# Side-chain swaps in a minibinder against a Bacillaceae decarboxylase

The target is 2-oxo-4-hydroxy-4-carboxy-5-ureidoimidazoline decarboxylase from Bacillaceae.

Target sequence: MNNVSIQYINQLSKQHFVSLVGDIFEHSAWVAEEVYPKRPFSSVEQLHEKMKEIVAQASAEKQLELLQAHPNLGANIAMTSASTAEQTKAGLQNLTQDEYEQFSSLNQTYMEKFPFPFILAVRGKQKEDIYKAMQNRLLNTEQAEFDTALEEVYKIAFFRLTDKVIEDKEAKKRA

Starting minibinder sequence: MTKKEKAHLAILAAGLEYARYVSGKYTDPKKKEYYKSLAEELGKEFPEQFVKAMNMVIHIYEDKPEVVKEFKRLLEEHKNQ

Structure prediction before any mutation:
């Protein structure tokens, strides 16, 4: 099942709801479990906002675990001969040897400085945008970078929700 | 990216690699010298970008005195050229 309506989601049991949206936040099904009682949801945007509120109100320890569960951007770059879909979206598909080494150097330094991976919502970005983000974020304090990474997680979650959950065809007809 | 922006990124990346060897995280003497030389050679052509990148490394590694000392030495050496 590629896409479902918000109306369909509102009718699900807890078990089926968590099975469907439990991966919106990386390895953090507890977000889906805690948002389930907030049904009914009026829109994808409202569902996202309520999930975001749950994460924002969680303990710093839970938020850190959520960040640590995310794949590293550098891990995606290291998948050079594998699928290129994510890399194509970010313009990382055709890195020169020098560019690859530069990305790897910055990414490794990030991982040494911060206790979580470099997280960037790459949809709609090119490699130059990613270089700028990496350089700038290396200068952040740990707290500033924690907050920045969490905002990127919220963006990733929104993209994942909109890929799974759409306004039903009735909502599109009324527009 | 401009030529100066590309140079800054290249010098910074080389400096960050060199810092790992200076801190003892890596030990290969050929790679240590390679990254040092790469940063210095680019720095001859792009002196402002070299200074900016070296100061960024010092900031990033401020809790590692051996790195700070070496990168301050690189800056001083650069000024005397």
């Amino acid at each position: 099942m590629n896409n479902v309506s918000i109306q369909y989601i509102n009718q699900l049991s807890k078990q089926h709801f968590v099975s469907l949206v439990g991966d919106i936040f990386e390895h953090s099904a507890w977000v889906a479990e805690e948002v389930y009682p907030k049904r009914p949801f009026s829109s994808v945007e409202q569902l996202h906002e309520k999930m975001k509120e749950i994460v924002a109100q969680a303990s710093a320890e839970k938020q850190l675990e959520l960040l640590q569960a995310h794949p590293n951007l550098g891990a995606n770059i290291a998948m050079t001969s594998a699928s290129t879909a994510e890399q194509t979206k970010a313009g990382l598909q055709n890195l020169t040897q020098d560019e690859y080494e530069q990305f790897s150097s910055l990414n490794q330094t990030y991982m040494e400085k911060f206790p979580f991976p470099f997280i960037l919502a790459v949809r709609g970005k090119q490699k130059e945008d990613i270089y700028k983000a990496m350089q700038n974020r290396l200068l952040n304090t740990e707290q500033a970078e924690f907050d920045t990474a969490l905002e990127e997680v919220y963006k990733i979650a929104f993209f994942r929700l909109t890929d799974k959950v759409i306004e039903d065809k009735e909502a599109k007809k009324r527009a | 990216m401009t030529k100066k922006e590309k140079a800054h990124l290249a010098i910074l990346a080389a400096g960050l690699e060199y810092a790992r060897y200076v801190s003892g995280k890596y030990t290969d003497p050929k790679k240590k010298e390679y990254y040092k030389s790469l940063a210095e050679e680019l720095g001859k052509e792009f002196p402002e970008q070299f200074v900016k990148a070296m100061n960024m490394v010092i900031h990033i590694y401020e809790d590692k005195p051996e790195v700070v000392k070496e990168f301050k030495r690189l800056l001083e050496e650069h000024k005397n050229q």

Every structure and every effect described here comes from computational prediction, and none has been measured.

## H59->Q

The swap H59->Q, in the binder's third helix, is computed to be favorable. Histidine rests against the target's L139, and glutamine keeps that contact. A flexible amide may fit beside the leucine more easily than a rigid ring, but the contacts themselves do not explain the gain. This design becomes the baseline.

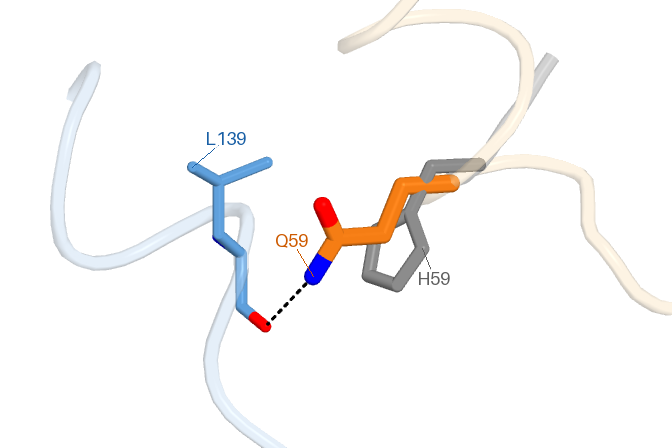
The binder's H59->Q swap beside the target's L139, with the old side chain in gray, the new one in orange and target residues in blue. In every panel, a dashed line is a polar contact in that particular model; the discussion ignores those that don't recur across predictions.

## M1->F/E5->F/L9->V/A10->L

With M1->F/E5->F/L9->V/A10->L, the binder is predicted to bind far more weakly, and it can no longer be placed reliably on the target. In the baseline, its terminal M1 lies against the target's E128. In its first helix, E5 forms a salt bridge with the target's K132, L9 nestles among the target's Q102, L106, Y131 and Q135, and A10 grazes the same Q102.

Phenylalanine cannot keep the salt bridge, valine has less reach than leucine, and the added bulk at position 10 may crowd the interface. Any of these could contribute, and the baseline stays as it is.

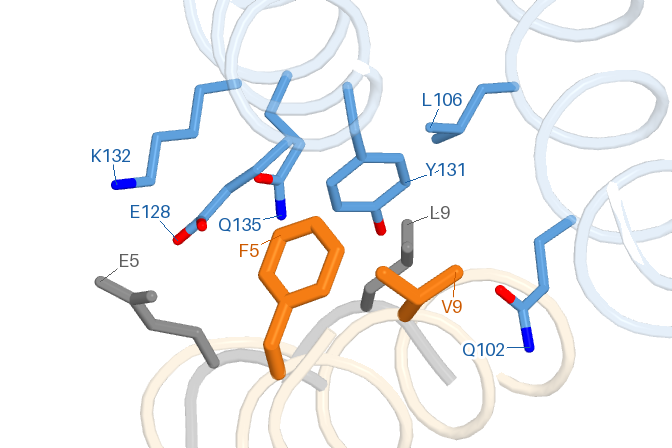
The binder's L9->V and E5->F swaps, with the target's Q102, L106, E128, Y131, K132 and Q135.

## E17->S/R20->Y

The first-helix pair E17->S/R20->Y is computed to be strongly unfavorable and leaves no dependable model of the complex. The binder's E17 normally hydrogen bonds to the target's S105. Its R20 hydrogen bonds to the target's T109 and S105 backbone, leans on Q108 and forms a salt bridge with E112.

Tyrosine has neither the charge of arginine nor its spread of hydrogen-bond donors, and serine is much shorter than glutamate. The pair probably dismantles this polar network, although the share due to each swap is unknown. Neither is kept.

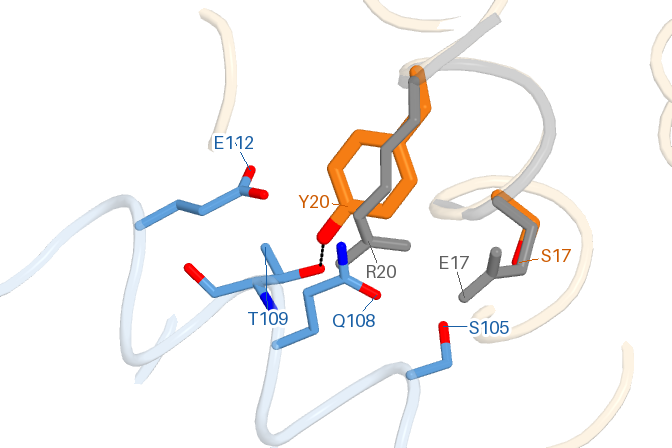
The binder's R20->Y and E17->S swaps, with the target's S105, Q108, T109 and E112.

## Q59->E

A design carrying Q59->E is predicted to bind much more weakly, with no trustworthy placement on the target. Glutamate has nearly the same shape as the glutamine that sits against the target's L139, which points to chemistry as the cause. A negative charge may be costly beside a nonpolar side chain, and glutamate also lacks the amide's ability to donate a hydrogen bond. The baseline retains Q59.

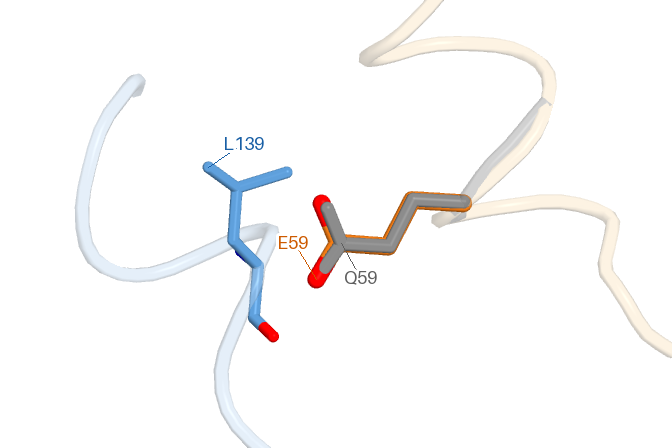
The binder's Q59->E swap near the target's L139, with the variant laid onto the earlier design's pose.

## A13->V

In the binder's first helix, A13->V is predicted to tighten binding. Alanine touches the target's Q102 and makes a backbone hydrogen bond to the target's S105. Valine keeps the Q102 contact without that bond, while the binder's L9 and L16 both come away from the target's L106.

These losses do not account for an improvement. One possibility is that the larger nonpolar side chain fills the space between the helices better and shifts its neighbors a little. V13 joins the baseline.

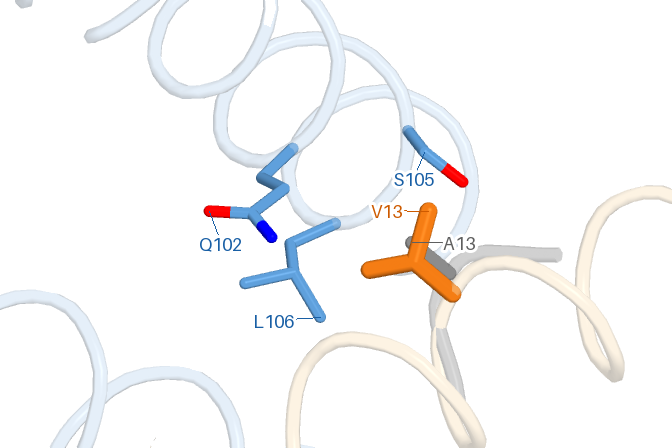
The binder's A13->V swap, with the target's Q102, S105 and L106.

## H8->K/E17->D

Together, the first-helix swaps H8->K/E17->D are computed to be favorable. The binder's H8 hydrogen bonds to the target's Q135, whereas lysine only brushes it. At position 17, aspartate preserves the hydrogen bond to the target's S105 with a shorter side chain. Elsewhere, the binder's K25 settles against the target's E112.

A shorter acid has less freedom to lose on binding, which might help, but the gain cannot be assigned to either swap. The result does suggest that the histidine's hydrogen bond is dispensable. Both swaps are carried forward.

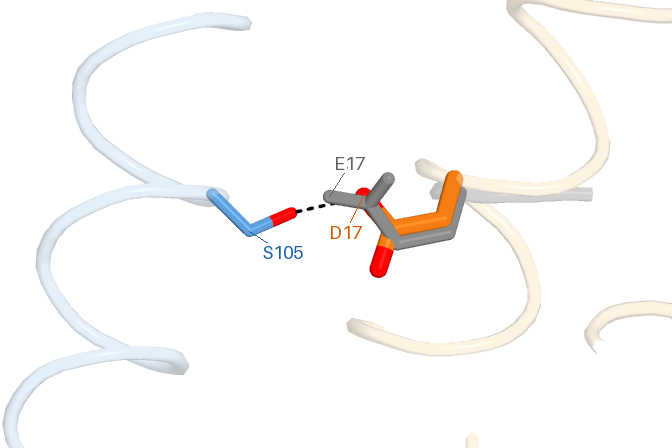
The binder's E17->D swap beside the target's S105.

## K4->E/K25->A

Predicted binding weakens with K4->E/K25->A. Position 4, in the binder's first helix, makes no lasting contact with the target as either lysine or glutamate. K25, in the loop after that helix, lies along the target's E112 and forms a salt bridge with it, and alanine loses both interactions.

The missing charge pair is the likelier cause, though the charge reversal at position 4 could also matter. The baseline keeps both lysines.

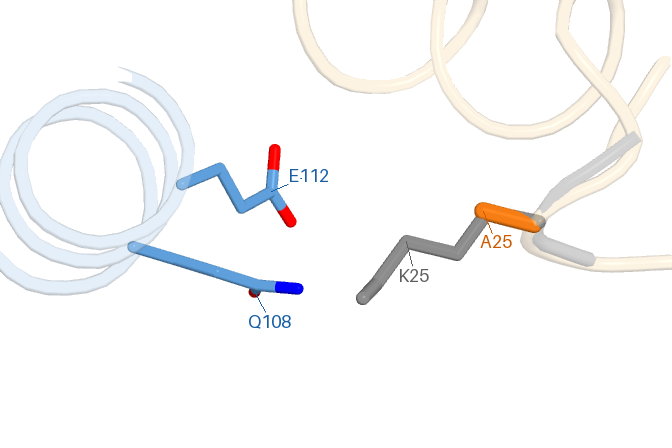
The binder's K25->A swap, with the target's Q108 and E112.

## Q49->E

The swap Q49->E leaves predicted binding essentially unchanged. This position in the binder's third helix has no steady contact with the target before or after. The same substitution that is costly at position 59 thus appears harmless away from the interface. It is not adopted.

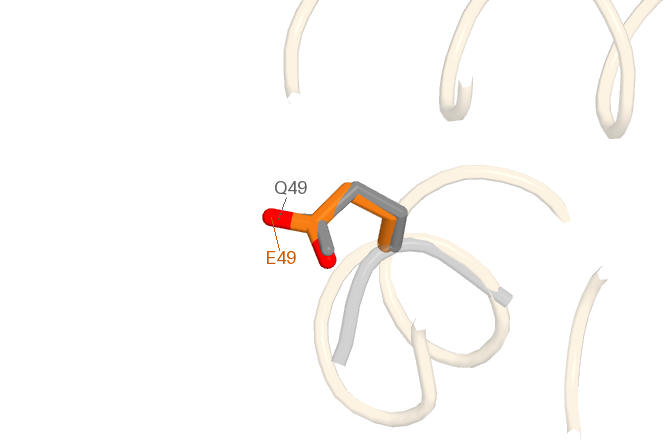
The binder's Q49->E swap, with no target residue close enough to be drawn.

## A39->I

In the binder's second helix, A39->I is computed to be roughly neutral. Neither alanine nor isoleucine engages the target, so the extra nonpolar surface presumably has nothing to cover at the interface. The baseline keeps A39.

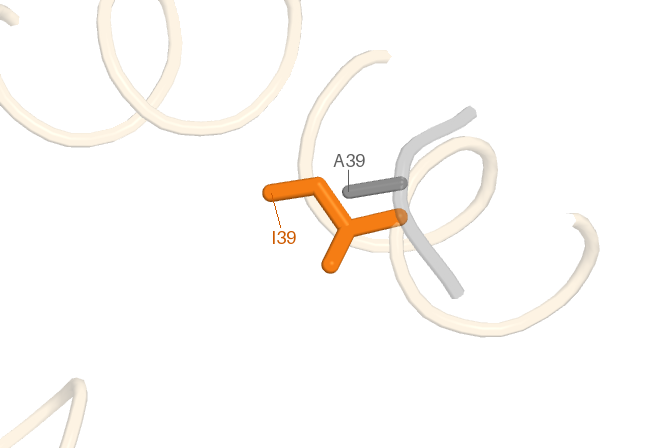
The binder's A39->I swap, with no target residue near enough to appear.

## Y26->K/T27->N/V67->I/R73->K

The design combining Y26->K/T27->N/V67->I/R73->K is predicted to bind more tightly. Loop position 26 only skims the target's Q108, whether it holds tyrosine or lysine. Its loop neighbor at 27 and the fourth-helix positions 67 and 73 make no persistent contact with the target in either design.

The new interaction appears at an unchanged residue, the binder's Y61, which now hydrogen bonds to the target's E112. The swaps may act indirectly by adjusting how the loop and helices sit, but none can be singled out. All four enter the baseline.

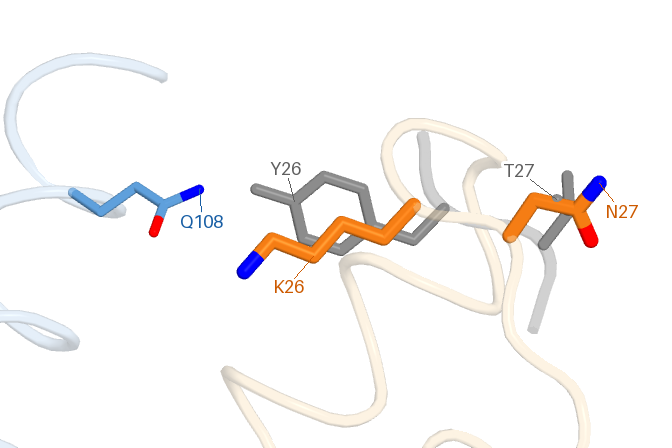
The binder's Y26->K and T27->N swaps, with the target's Q108.

## I60->Y

The third-helix swap I60->Y is computed to be highly unfavorable. Isoleucine packs against the target's L138 and L139. Tyrosine keeps L138 but leaves L139, reaching across to the target's T109 and K113 and hydrogen bonding to the T109 backbone. Meanwhile, the binder's R20 loses a hydrogen bond to the target's S105, and its Y61 loses the one to the target's E112.

The long aromatic side chain seems to fit the leucine patch poorly and to disturb the polar network nearby, a cost that its new contacts do not repay. I60 stays.

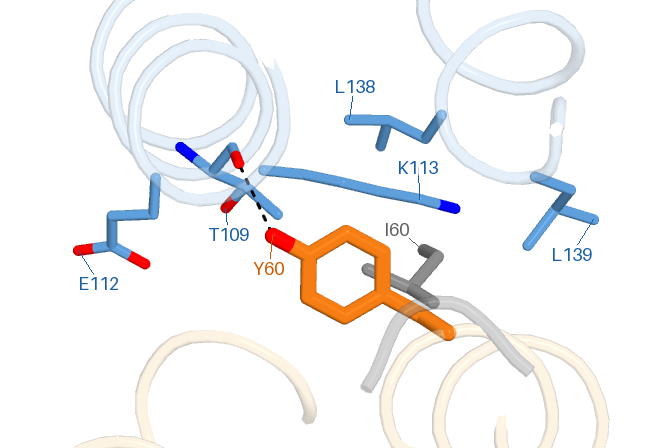
The binder's I60->Y swap, with the target's T109, E112, K113, L138 and L139.

## K8->R/Q59->E

With K8->R/Q59->E, the binder is predicted to bind more weakly. Arginine at position 8 gives up the lysine's faint contact with the target's Q135. In the current baseline, the binder's Q59 both rests on the target's L139 and hydrogen bonds to its backbone. Glutamate keeps the packing but loses the bond, as expected if the amide donates to a backbone carbonyl.

This agrees with the earlier result for Q59->E alone, although here the penalty is smaller and the complex keeps a defined pose. A contribution from R8 cannot be excluded, and both swaps are dropped.

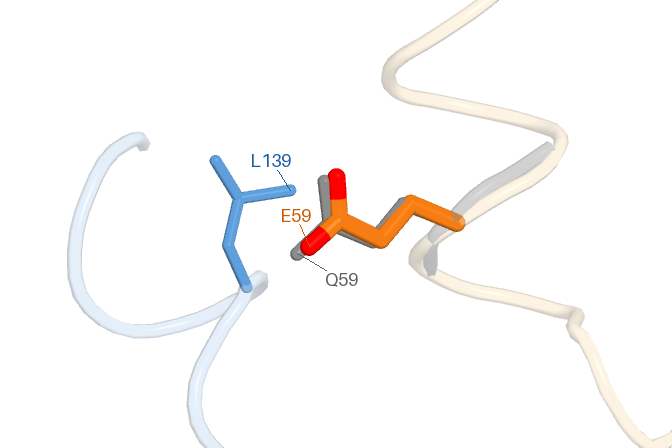
The binder's Q59->E swap beside the target's L139.

## R20->H

On its own, R20->H is computed to be unfavorable. The binder's arginine hydrogen bonds to the target's S105 and T109, lies against Q108 and pairs its charge with E112. Histidine retains only a hydrogen bond to E112.

Shorter and mostly uncharged, histidine apparently cannot span this stretch of the target helix. The same reasoning fits the earlier design containing Y20, another ring with no positive charge. Arginine remains in the baseline.

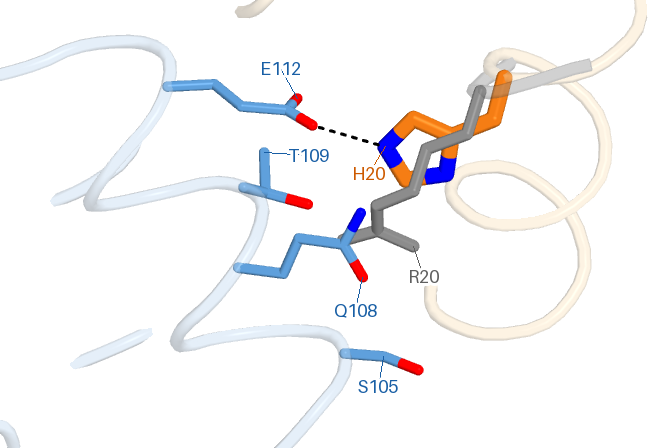
The binder's R20->H swap, with the target's S105, Q108, T109 and E112.

## I60->G

Predicted binding is far weaker with I60->G, and the binder's position on the target becomes uncertain. Glycine removes the side chain that covers the target's L138 and L139, and it may also loosen the binder's third helix. Taken with the tyrosine result, this suggests that the site needs nonpolar bulk of a particular size. The baseline is unchanged.

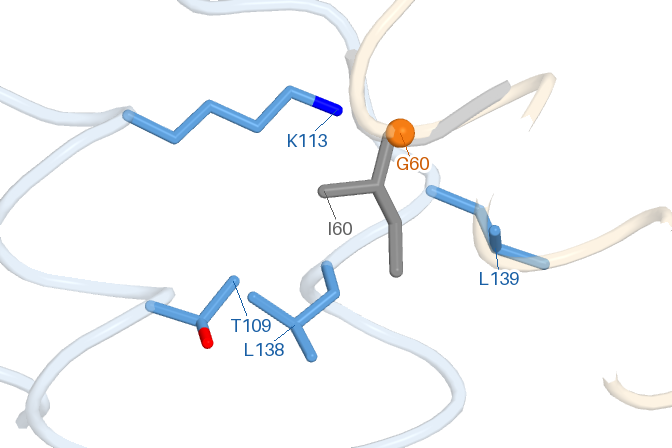
The binder's I60->G swap, with the target's T109, K113, L138 and L139.

## M1->P/L16->A

The pair M1->P/L16->A is computed to be very unfavorable. At the binder's N-terminus, methionine contacts the target's E128 and Y131, while proline reaches only E128. In the first helix, L16 sits against the target's T109, whereas alanine makes just glancing contact with the target's S105 and T109.

The interface also rearranges. The binder's L12 picks up the target's L106 and its R20 presses against the target's E112, but its I60 slips off the target's L139. Shrinking these nonpolar side chains plausibly leaves gaps that the shift cannot close, though their separate effects are unknown. Neither swap is retained.

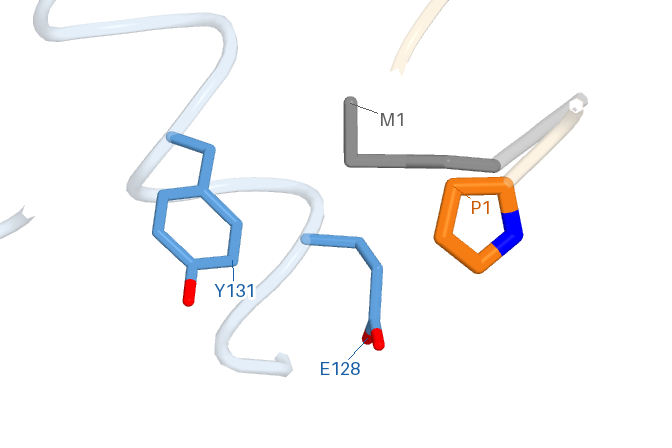
The binder's M1->P swap, with the target's E128 and Y131.

## I60->S

With I60->S, the design is predicted to bind much more weakly, and no convincing complex emerges. Serine is small and polar, a poor substitute for isoleucine against the target's L138 and L139. Since serine, glycine and tyrosine all carry large penalties, the likely requirement is a medium-sized aliphatic side chain. The baseline keeps I60.

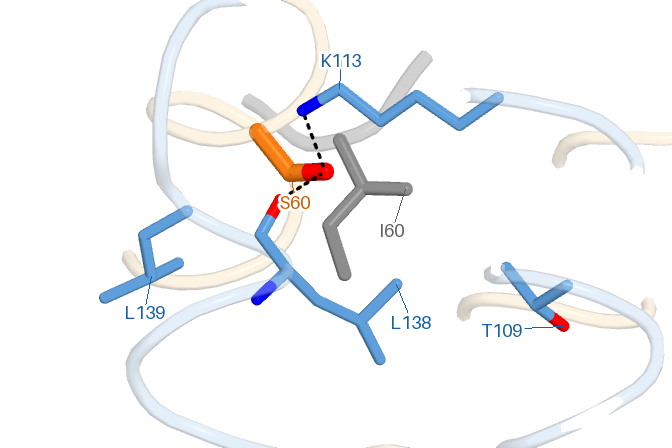
The binder's I60->S swap, with the target's T109, K113, L138 and L139.

## The final design

The best design carries H8->K/A13->V/E17->D/Y26->K/T27->N/H59->Q/V67->I/R73->K. It is predicted to bind far more tightly than the starting minibinder, and its interface is modelled with confidence.

Final sequence: MTKKEKAKLAILVAGLDYARYVSGKKNDPKKKEYYKSLAEELGKEFPEQFVKAMNMVIQIYEDKPEIVKEFKKLLEEHKNQ

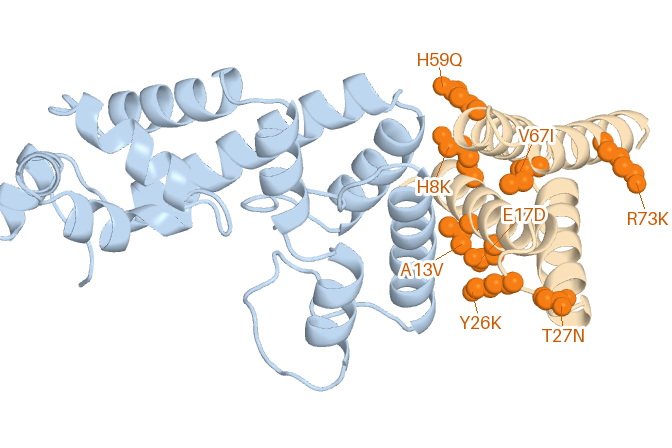
The whole final complex, with the target in pale blue, the binder in pale orange and the side chains that differ from the start as orange spheres.

## What the predictions favor against this target

The predictions favor a binder that lays nonpolar side chains along a helical face of the target. From the binder's first helix, L9 meets the target's Q102, Y131 and Q135, L12 meets Q135, V13 meets Q102 and L106, and L16 meets T109. The binder's M1 extends this surface to the target's E128 and Y131. Valine is preferred to alanine at position 13, while the evidence for keeping M1, L9 and L16 comes only from combined swaps.

The target's L138 and L139 call for a compact hydrophobic partner, with isoleucine at binder position 60 preferred to every alternative tried. Beside it, the binder's M56 covers the target's Q135 and L139. Position 59 does best with a neutral amide that can both pack on L139 and hydrogen bond to its backbone.

The polar stretch from the target's S105 to E112 favors a long, positively charged donor, supplied by the binder's R20. The binder's D17 adds a hydrogen bond to S105, while its K25 and Y61 engage E112 through a salt bridge and a hydrogen bond.

The changes to avoid, by these predictions, are an acid at binder position 59, a tiny, polar or bulky aromatic residue at 60, and a ring in place of R20. Removing the charge at 25 or trimming the first helix's nonpolar contacts also looks risky. Swaps at positions 39 and 49, away from the target, make little computed difference.